# A nanobody at the proline loop of a GNAT acetyltransferase

A proline sits between two nearby tryptophans on a loop of our target, a GNAT family acetyltransferase from Pseudomonadaceae. A helix with acidic residues leads into that loop, and more carboxylates lie on neighbouring loops.

The target: MTVVYRQAGLADLEVLTGFNAGLQRDQGSPQPLAEAALRQRLADWLSKGDYQAILAERDGRPVGYALYRLEDERIFLRHLYVVPGARRQGLGRAFYRHLQDEVWPAGWPVQLNVLAANSRGQAFWAAMGFETYCLTLRQAR

The starting nanobody: QVQLVESGGGLVQAEGSLRLSCLVSGDIPSIVLAGWYRQAPGKQREFVARIMNNGRITYADSVRGRFTISKDNSKKTLYLQMGSLQPEDTAVYYCRLVTRNTYWGQGTQVTVSS

Modelled complex:
């Protein structure tokens, strides 16, 4: 069961948009964006060149993606998504380790955000060795 | 094997200019960023300038507007054009290259006399 990782770009925008919609749904986003807005945001991120996207493929079929940005000697991981059918096979962990071992500069710290309501995501990242760095607090008016 | 060799340092009077070069040799994997650091006597090495692989350039506040970083991929060379030099710019200047790994040059001395 071999997974291949490759750079993704604007030619992959349809696939990336579908995965982003799945990620948004799975993490329980309180104000989800419509698919057209997700597509436009991804297109903007990729065309400006600040964000890099990696597709994970199995048997030539996309099964997940990562979206990240290199900052001042730090990595911001904005998205990591694996299709439901591949999750219990450890693909999420394998994908993250691929980014660490093959893609990102060695020794750079990695930062990400997880929604407070996303307990599964929080548990996943804690198991990967992440610790809480800060909390974003909101007051409804 | 990757090697970085700096050149172009020397003695210059205040308000003068120098252009540093960093020749990159060897079999180089994908570059994430390239940049310049400097170390004055008795001080820690400090950031000067860098170019990210997407073309974004960042300068330390102390050199912004006076120094210009550039690169020539065909010559595998990174440059630092230093203008309006002051005695406080006196330091050993180091070239840095980041791929999966970080590489440093041996440094070139810049001395600015008043």
């Amino acid at each position: 069961m071999t997974v291949v990782y490759r750079q993704a770009g604007l030619a992959d925008l349809e696939v990336l948009t579908g995965f982003n919609a799945g990620l948004q749904r799975d993490q329980g986003s309180p104000q989800p964006l419509a698919e057209a807005a997700l597509r436009q945001r991804l297109a903007d991120w990729l065309s400006k060149g600040d964000y890099q996207a990696i597709l994970a493929e199995r048997d030539g079929r996309p099964v997940g993606y990562a979206l990240y940005r290199l900052e001042d000697e730090r990595i911001f991981l904005r998205h990591l998504y694996v299709v439901p059918g591949a999750r219990r096979q450890g693909l999420g962990r394998a994908f993250y380790r691929h980014l660490q071992d093959e893609v990102w500069p060695a020794g750079w710290p990695v930062q990400l955000n997880v929604l407070a309501a996303n307990s599964r995501g929080q548990a996943f990242w804690a198991a990967m060795g992440f610790e809480t760095y800060c909390l974003t607090l909101r007051q409804a008016r | 094997q990757v090697q970085l060799v700096e050149s172009g340092g020397g003695l210059v009077q205040a308000e003068g200019s120098l252009r540093l070069s960093c020749l990159v040799s060897g079999d180089i994997p994908s570059i994430v960023l390239a940049g310049w650091y400097r170390q004055a006597p008795g001080k820690q090495r400090e950031f000067v300038a860098r170019i990210m692989n997407n073309g974004r350039i960042t300068y330390a506040d102390s050199v912004r507007g006076r120094f210009t970083i550039s690169k020539d991929n065909s010559k595998k060379t990174l440059y630092l054009q230093m203008g309006s030099l002051q005695p406080e710019d006196t330091a050993v200047y180091y070239c840095r290259l980041v791929t999966r790994n970080t590489y440093w040059g041996q440094g070139t001395q810049v001395t600015v006399s008043s």

Every structure and binding outcome here comes from computation, not experiment. Each round makes substitutions in the template, the best design so far, and is judged against it. Numbering runs sequentially along each chain, with no antibody scheme.

## CDR3 and the end of the helix

Problem 1. Up, down or flat: where does R100S send predicted binding?

Solution. Down, sharply. The binder's R100, in CDR3, hydrogen-bonds to the backbone of target D101 and W104, rests against D101 and E102, and pairs backbones with A106. Serine is probably too short to reach the helix end, and the variant cannot be placed reliably.

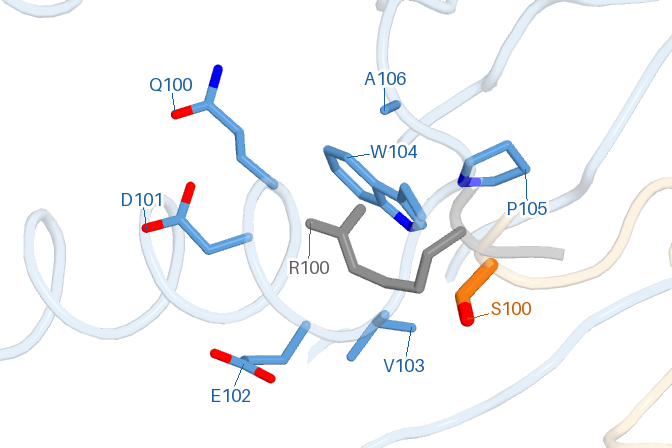
R100S beside target Q100 to A106, with the old side chain gray, the new one orange and target residues blue. Here and below, any dashes link polar atoms that lie close in one sampled model; only those that persist from model to model count as bonds in the text.

Problem 2. Does R100L improve predicted binding?

Solution. No, it is a regression, with no dependable binding geometry. Leucine offers more bulk than serine but cannot donate side-chain hydrogen bonds, which suggests that this site needs arginine's polar tip.

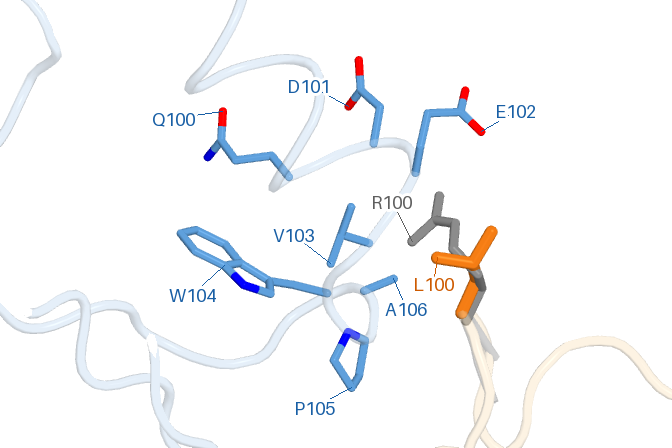
R100L with target residues Q100 to A106.

## CDR2 and the acidic loops

Problem 3. Consider R50Y. Does it raise, lower or preserve modelled binding?

Solution. It lowers it. The binder's R50 forms a salt bridge with target D72, which neutral tyrosine cannot do. The variant's position on the target is uncertain.

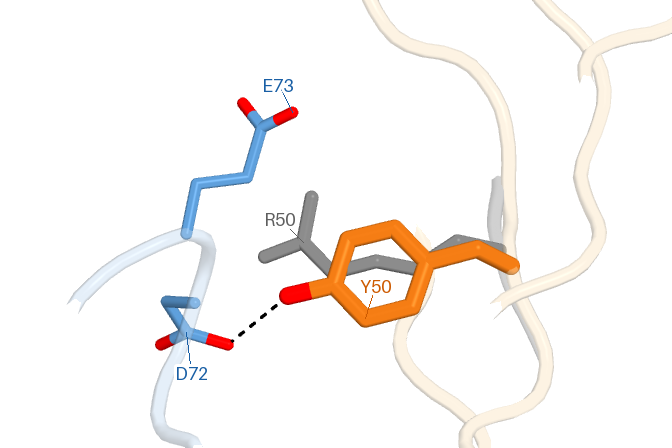
R50Y near target D72 and E73.

Problem 4. Might R50N be expected to bind more poorly?

Solution. Yes, far more poorly, and no convincing complex emerges. Asparagine is polar, but short and uncharged. Both replacements point to a preference for a long, positive side chain facing target D72.

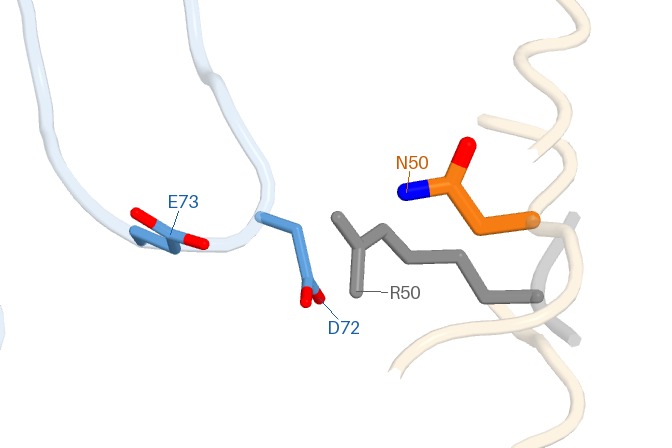
R50N near target D72 and E73.

Problem 5. What happens to predicted affinity when R56N is introduced?

Solution. It falls. In this template, the binder's R56 hydrogen-bonds to the backbone of target L70. Asparagine may not span that distance, though the variant's placement is too uncertain to tell.

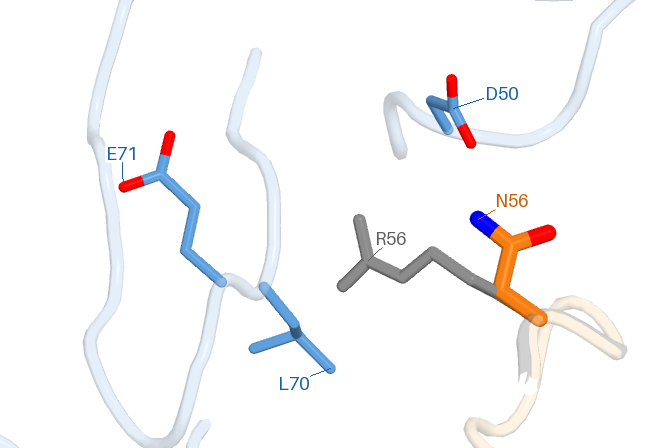
R56N, laid onto the earlier design's pose, with target D50, L70 and E71.

## The hydrophobic patch and its surroundings

Problem 6. Is this binder improved by V32I?

Solution. It appears not; predicted binding worsens. The binder's V32, in CDR1, nestles against target L70, P105 and W108. An extra carbon may crowd this patch, but there is no trustworthy model of the complex to confirm it.

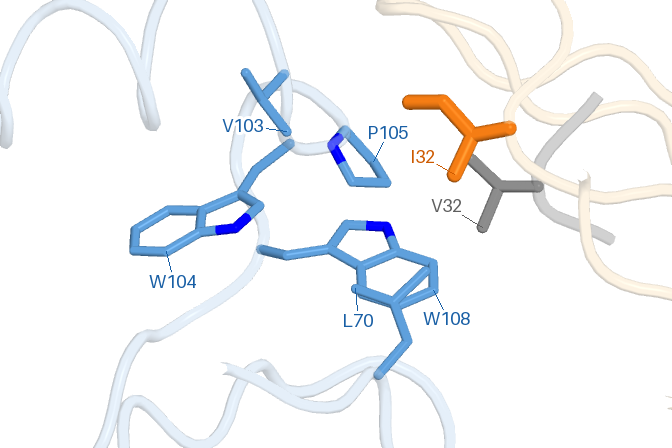
V32I among target L70, V103, W104, P105 and W108.

Problem 7. Up, down or flat: how do P29S and M52E together affect predicted binding?

Solution. Up, by a wide margin, and this pair enters the template. Binder position 29, in CDR1, makes no lasting contact before or after. In CDR2, E52 keeps methionine's contact with target L70 and adds a hydrogen bond to target Q52. Binder N53 and N54 also engage that glutamine, and R100 gains a bond to the backbone of target Q100.

The costs are binder L33's contact with target W108, R50's salt bridge to D72 and R100's contact with E102. The new polar network plausibly outweighs them, but this round cannot divide the credit between the substitutions.

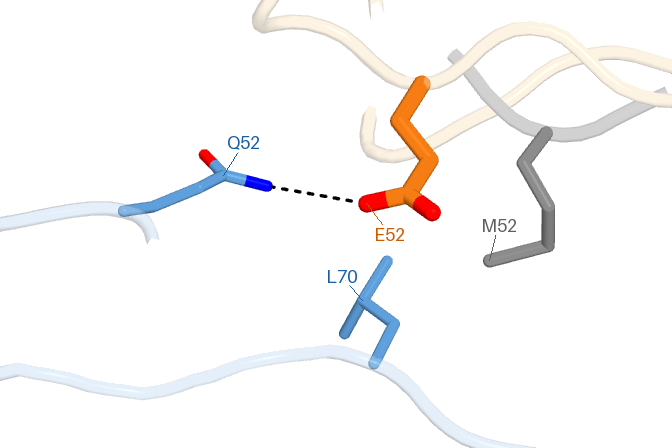
M52E with target Q52 and L70.

Problem 8. Do N53R and V98E represent an improvement in predicted binding?

Solution. No, a severe regression, with no reliable placement. The binder gives up N53, which hydrogen-bonds to target Q52, and puts a charge where V98, in CDR3, lies against target P105. Carboxylates suit nonpolar surfaces poorly, but either change could be responsible.

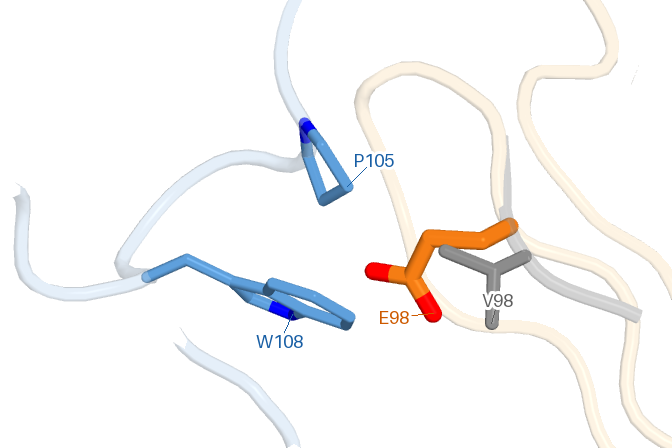
V98E beside target P105 and W108.

## Around the CDR2 and CDR3 loops

Problem 9. Consider N54Y with R100E. Is modelled binding raised, lowered or preserved?

Solution. Lowered greatly, and the complex is poorly defined. Binder N54 bonds to the backbone of target G49 and leans on Q52, where tyrosine may not fit. R100E brings negative charge toward backbone oxygens and target D101. That fits the earlier losses at this position, although the two effects cannot be separated.

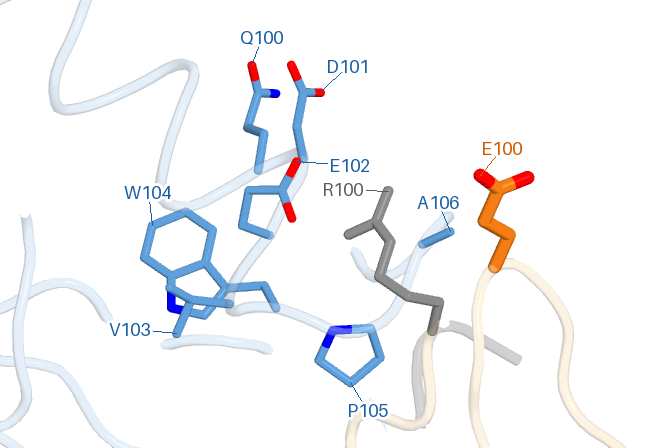
R100E with target residues Q100 to A106.

Problem 10. Might T99V be expected to bind more poorly?

Solution. Yes, much poorer binding is expected, without a credible bound arrangement. Binder T99 only grazes target P105, so contacts do not explain this. Valine has nearly the same shape, so perhaps threonine's hydroxyl helps organise CDR3.

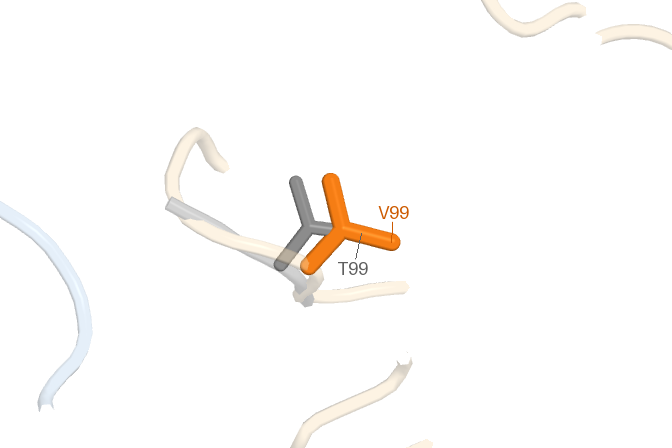
T99V, with no target residue close enough to draw.

Problem 11. What happens to predicted affinity with N53R and R56K?

Solution. It falls. Binder K56 keeps arginine's contact with target G49 and adds a salt bridge to target D50. R53, however, trades asparagine's hydrogen bond to target Q52 for glancing contacts with Q7, Q52 and V103. That loss may outweigh the salt bridge, though neither substitution is tested alone.

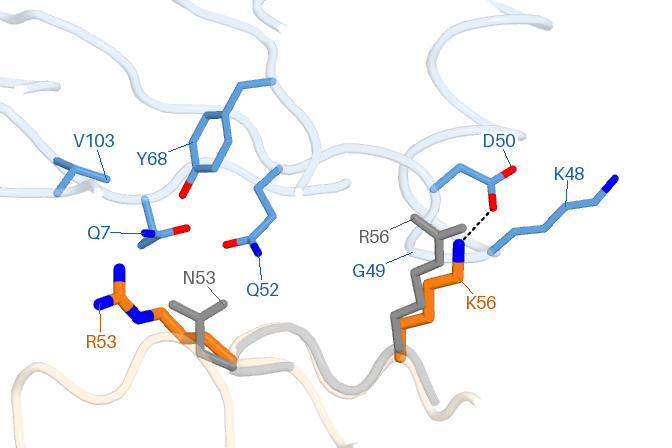
R56K and N53R with target Q7, K48, G49, D50, Q52, Y68 and V103.

Problem 12. Is the binder improved by V32A and N53S?

Solution. It appears not; modelled binding weakens. Binder S53 retains the hydrogen bond to target Q52, but A32 merely brushes L70 and P105, where valine sits firmly. Binder E52 also loses L70, while V98 picks up target W108. Looser packing is a likely cause, although serine may contribute.

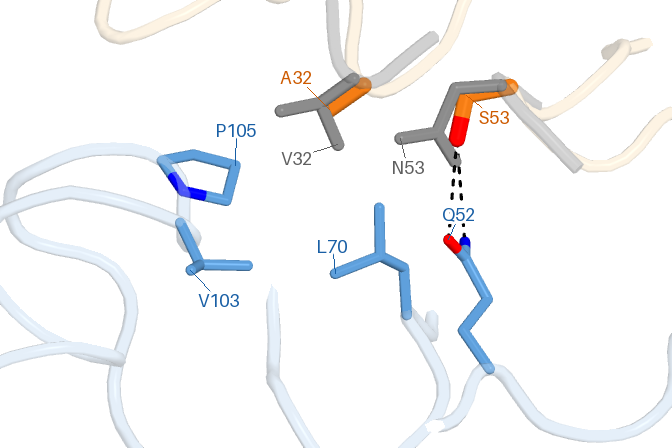
V32A and N53S with target Q52, L70, V103 and P105.

## The edges of the interface

Problem 13. Up, down or flat: what does R56H do to predicted binding?

Solution. Flat, so the template stays. Here the binder's R56 simply rests on target G49. Histidine does the same and adds a hydrogen bond to the backbone of target K48, while binder R50 bonds to the backbone of L70. The additions bring no clear benefit.

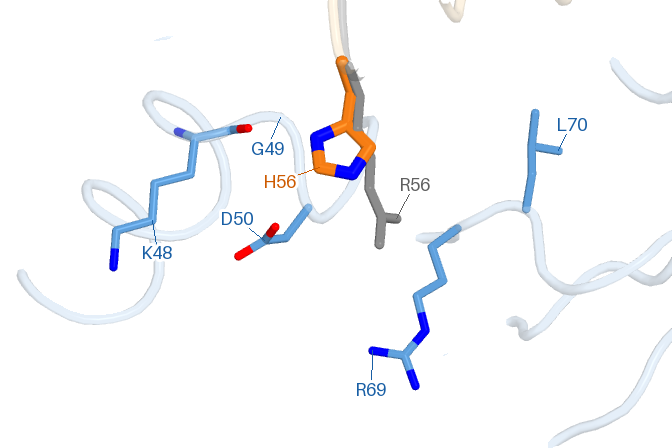
R56H with target K48, G49, D50, R69 and L70.

Problem 14. Does R56L improve predicted binding?

Solution. No; it is neither better nor worse. Leucine makes only faint contact with target K48 and G49, suggesting that arginine's packing there contributes little in this template.

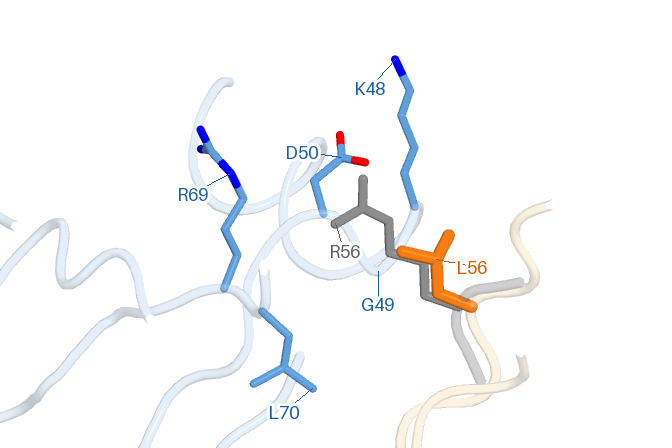
R56L with target K48, G49, D50, R69 and L70.

Problem 15. Consider T102S. Does it raise, lower or preserve modelled binding?

Solution. It raises it, and S102 joins the template. Neither threonine nor serine at this binder CDR3 position holds a steady contact. Elsewhere, binder R50 gains a bond to the backbone of target D72, and R100 regains contact with target E102. Removing a methyl group may let the loop settle differently, an indirect effect.

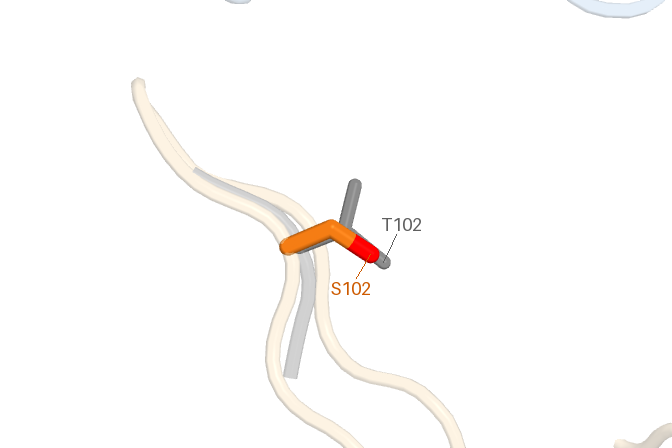
T102S, with no target residue close enough to draw.

## CDR2 along the target's strands

Problem 16. Might E52M be expected to bind more poorly?

Solution. Yes, far more poorly. Binder E52 lies against target L70, whereas the restored methionine just skims E71. Binder R50, N53 and N54 lose their hydrogen bonds to target D72, Q52 and G49, respectively. N54 bonds to target D50 instead, and binder L33 returns to W108.

This reversal isolates position 52 and supports glutamate as a major source of round 7's gain, probably through positioning CDR2.

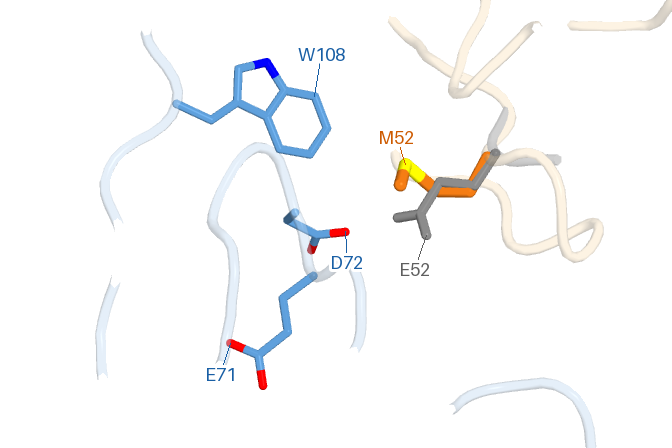
E52M, with the old binder laid onto the new pose, near target E71, D72 and W108.

Problem 17. What happens to predicted affinity when R56Q is introduced?

Solution. It falls. In this template, binder R56 again bonds to the backbone of target L70, despite the like charge of nearby R69. Glutamine rests on G49 instead, and binder R50 switches its backbone partner from target D72 to L70. R56 seems to matter when it reaches L70, as here and in round 5, and to be replaceable when it only touches G49.

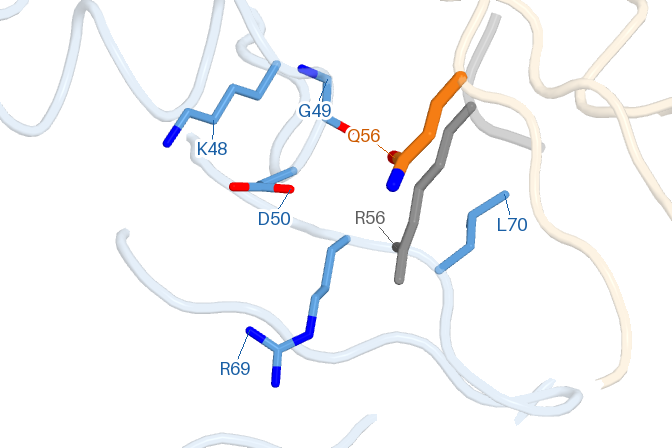
R56Q with target K48, G49, D50, R69 and L70.

## What this target wants

The best design comes from round 15 and carries P29S, M52E and T102S. Its interface is modelled with confidence, and it is predicted to bind far better than the start.

Its sequence: QVQLVESGGGLVQAEGSLRLSCLVSGDISSIVLAGWYRQAPGKQREFVARIENNGRITYADSVRGRFTISKDNSKKTLYLQMGSLQPEDTAVYYCRLVTRNSYWGQGTQVTVSS

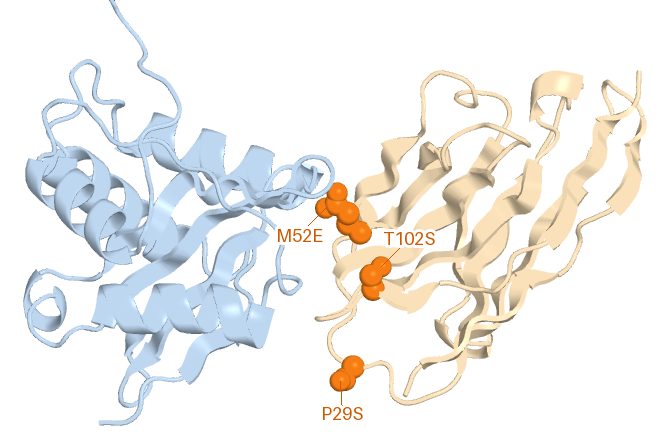
The final complex, with the target pale blue, the binder pale orange and side chains that differ from the start as orange spheres.

The predictions favor arginine at binder position 100, reaching the backbone of target Q100, D101 and W104, and at position 50, facing D72. Binder Y37 and R96, both untested, hold target E73 through a hydrogen bond and a salt bridge.

In CDR2, they favor glutamate at 52 against target L70, with small polar residues at 53 and 54 beside target Q52 and G49. Arginine is worth keeping at 56 where it reaches the L70 backbone. Against target P105, valines at binder 32 and 98 fit well, while T99 and S102 seem to help indirectly.

The predictions argue against shortening or neutralising R50 and R100, restoring M52, enlarging V32 or replacing T99 with valine. On the weaker evidence of paired substitutions, they also discourage alanine at 32, bulk at 53 or 54, and negative charge at 98 or 100.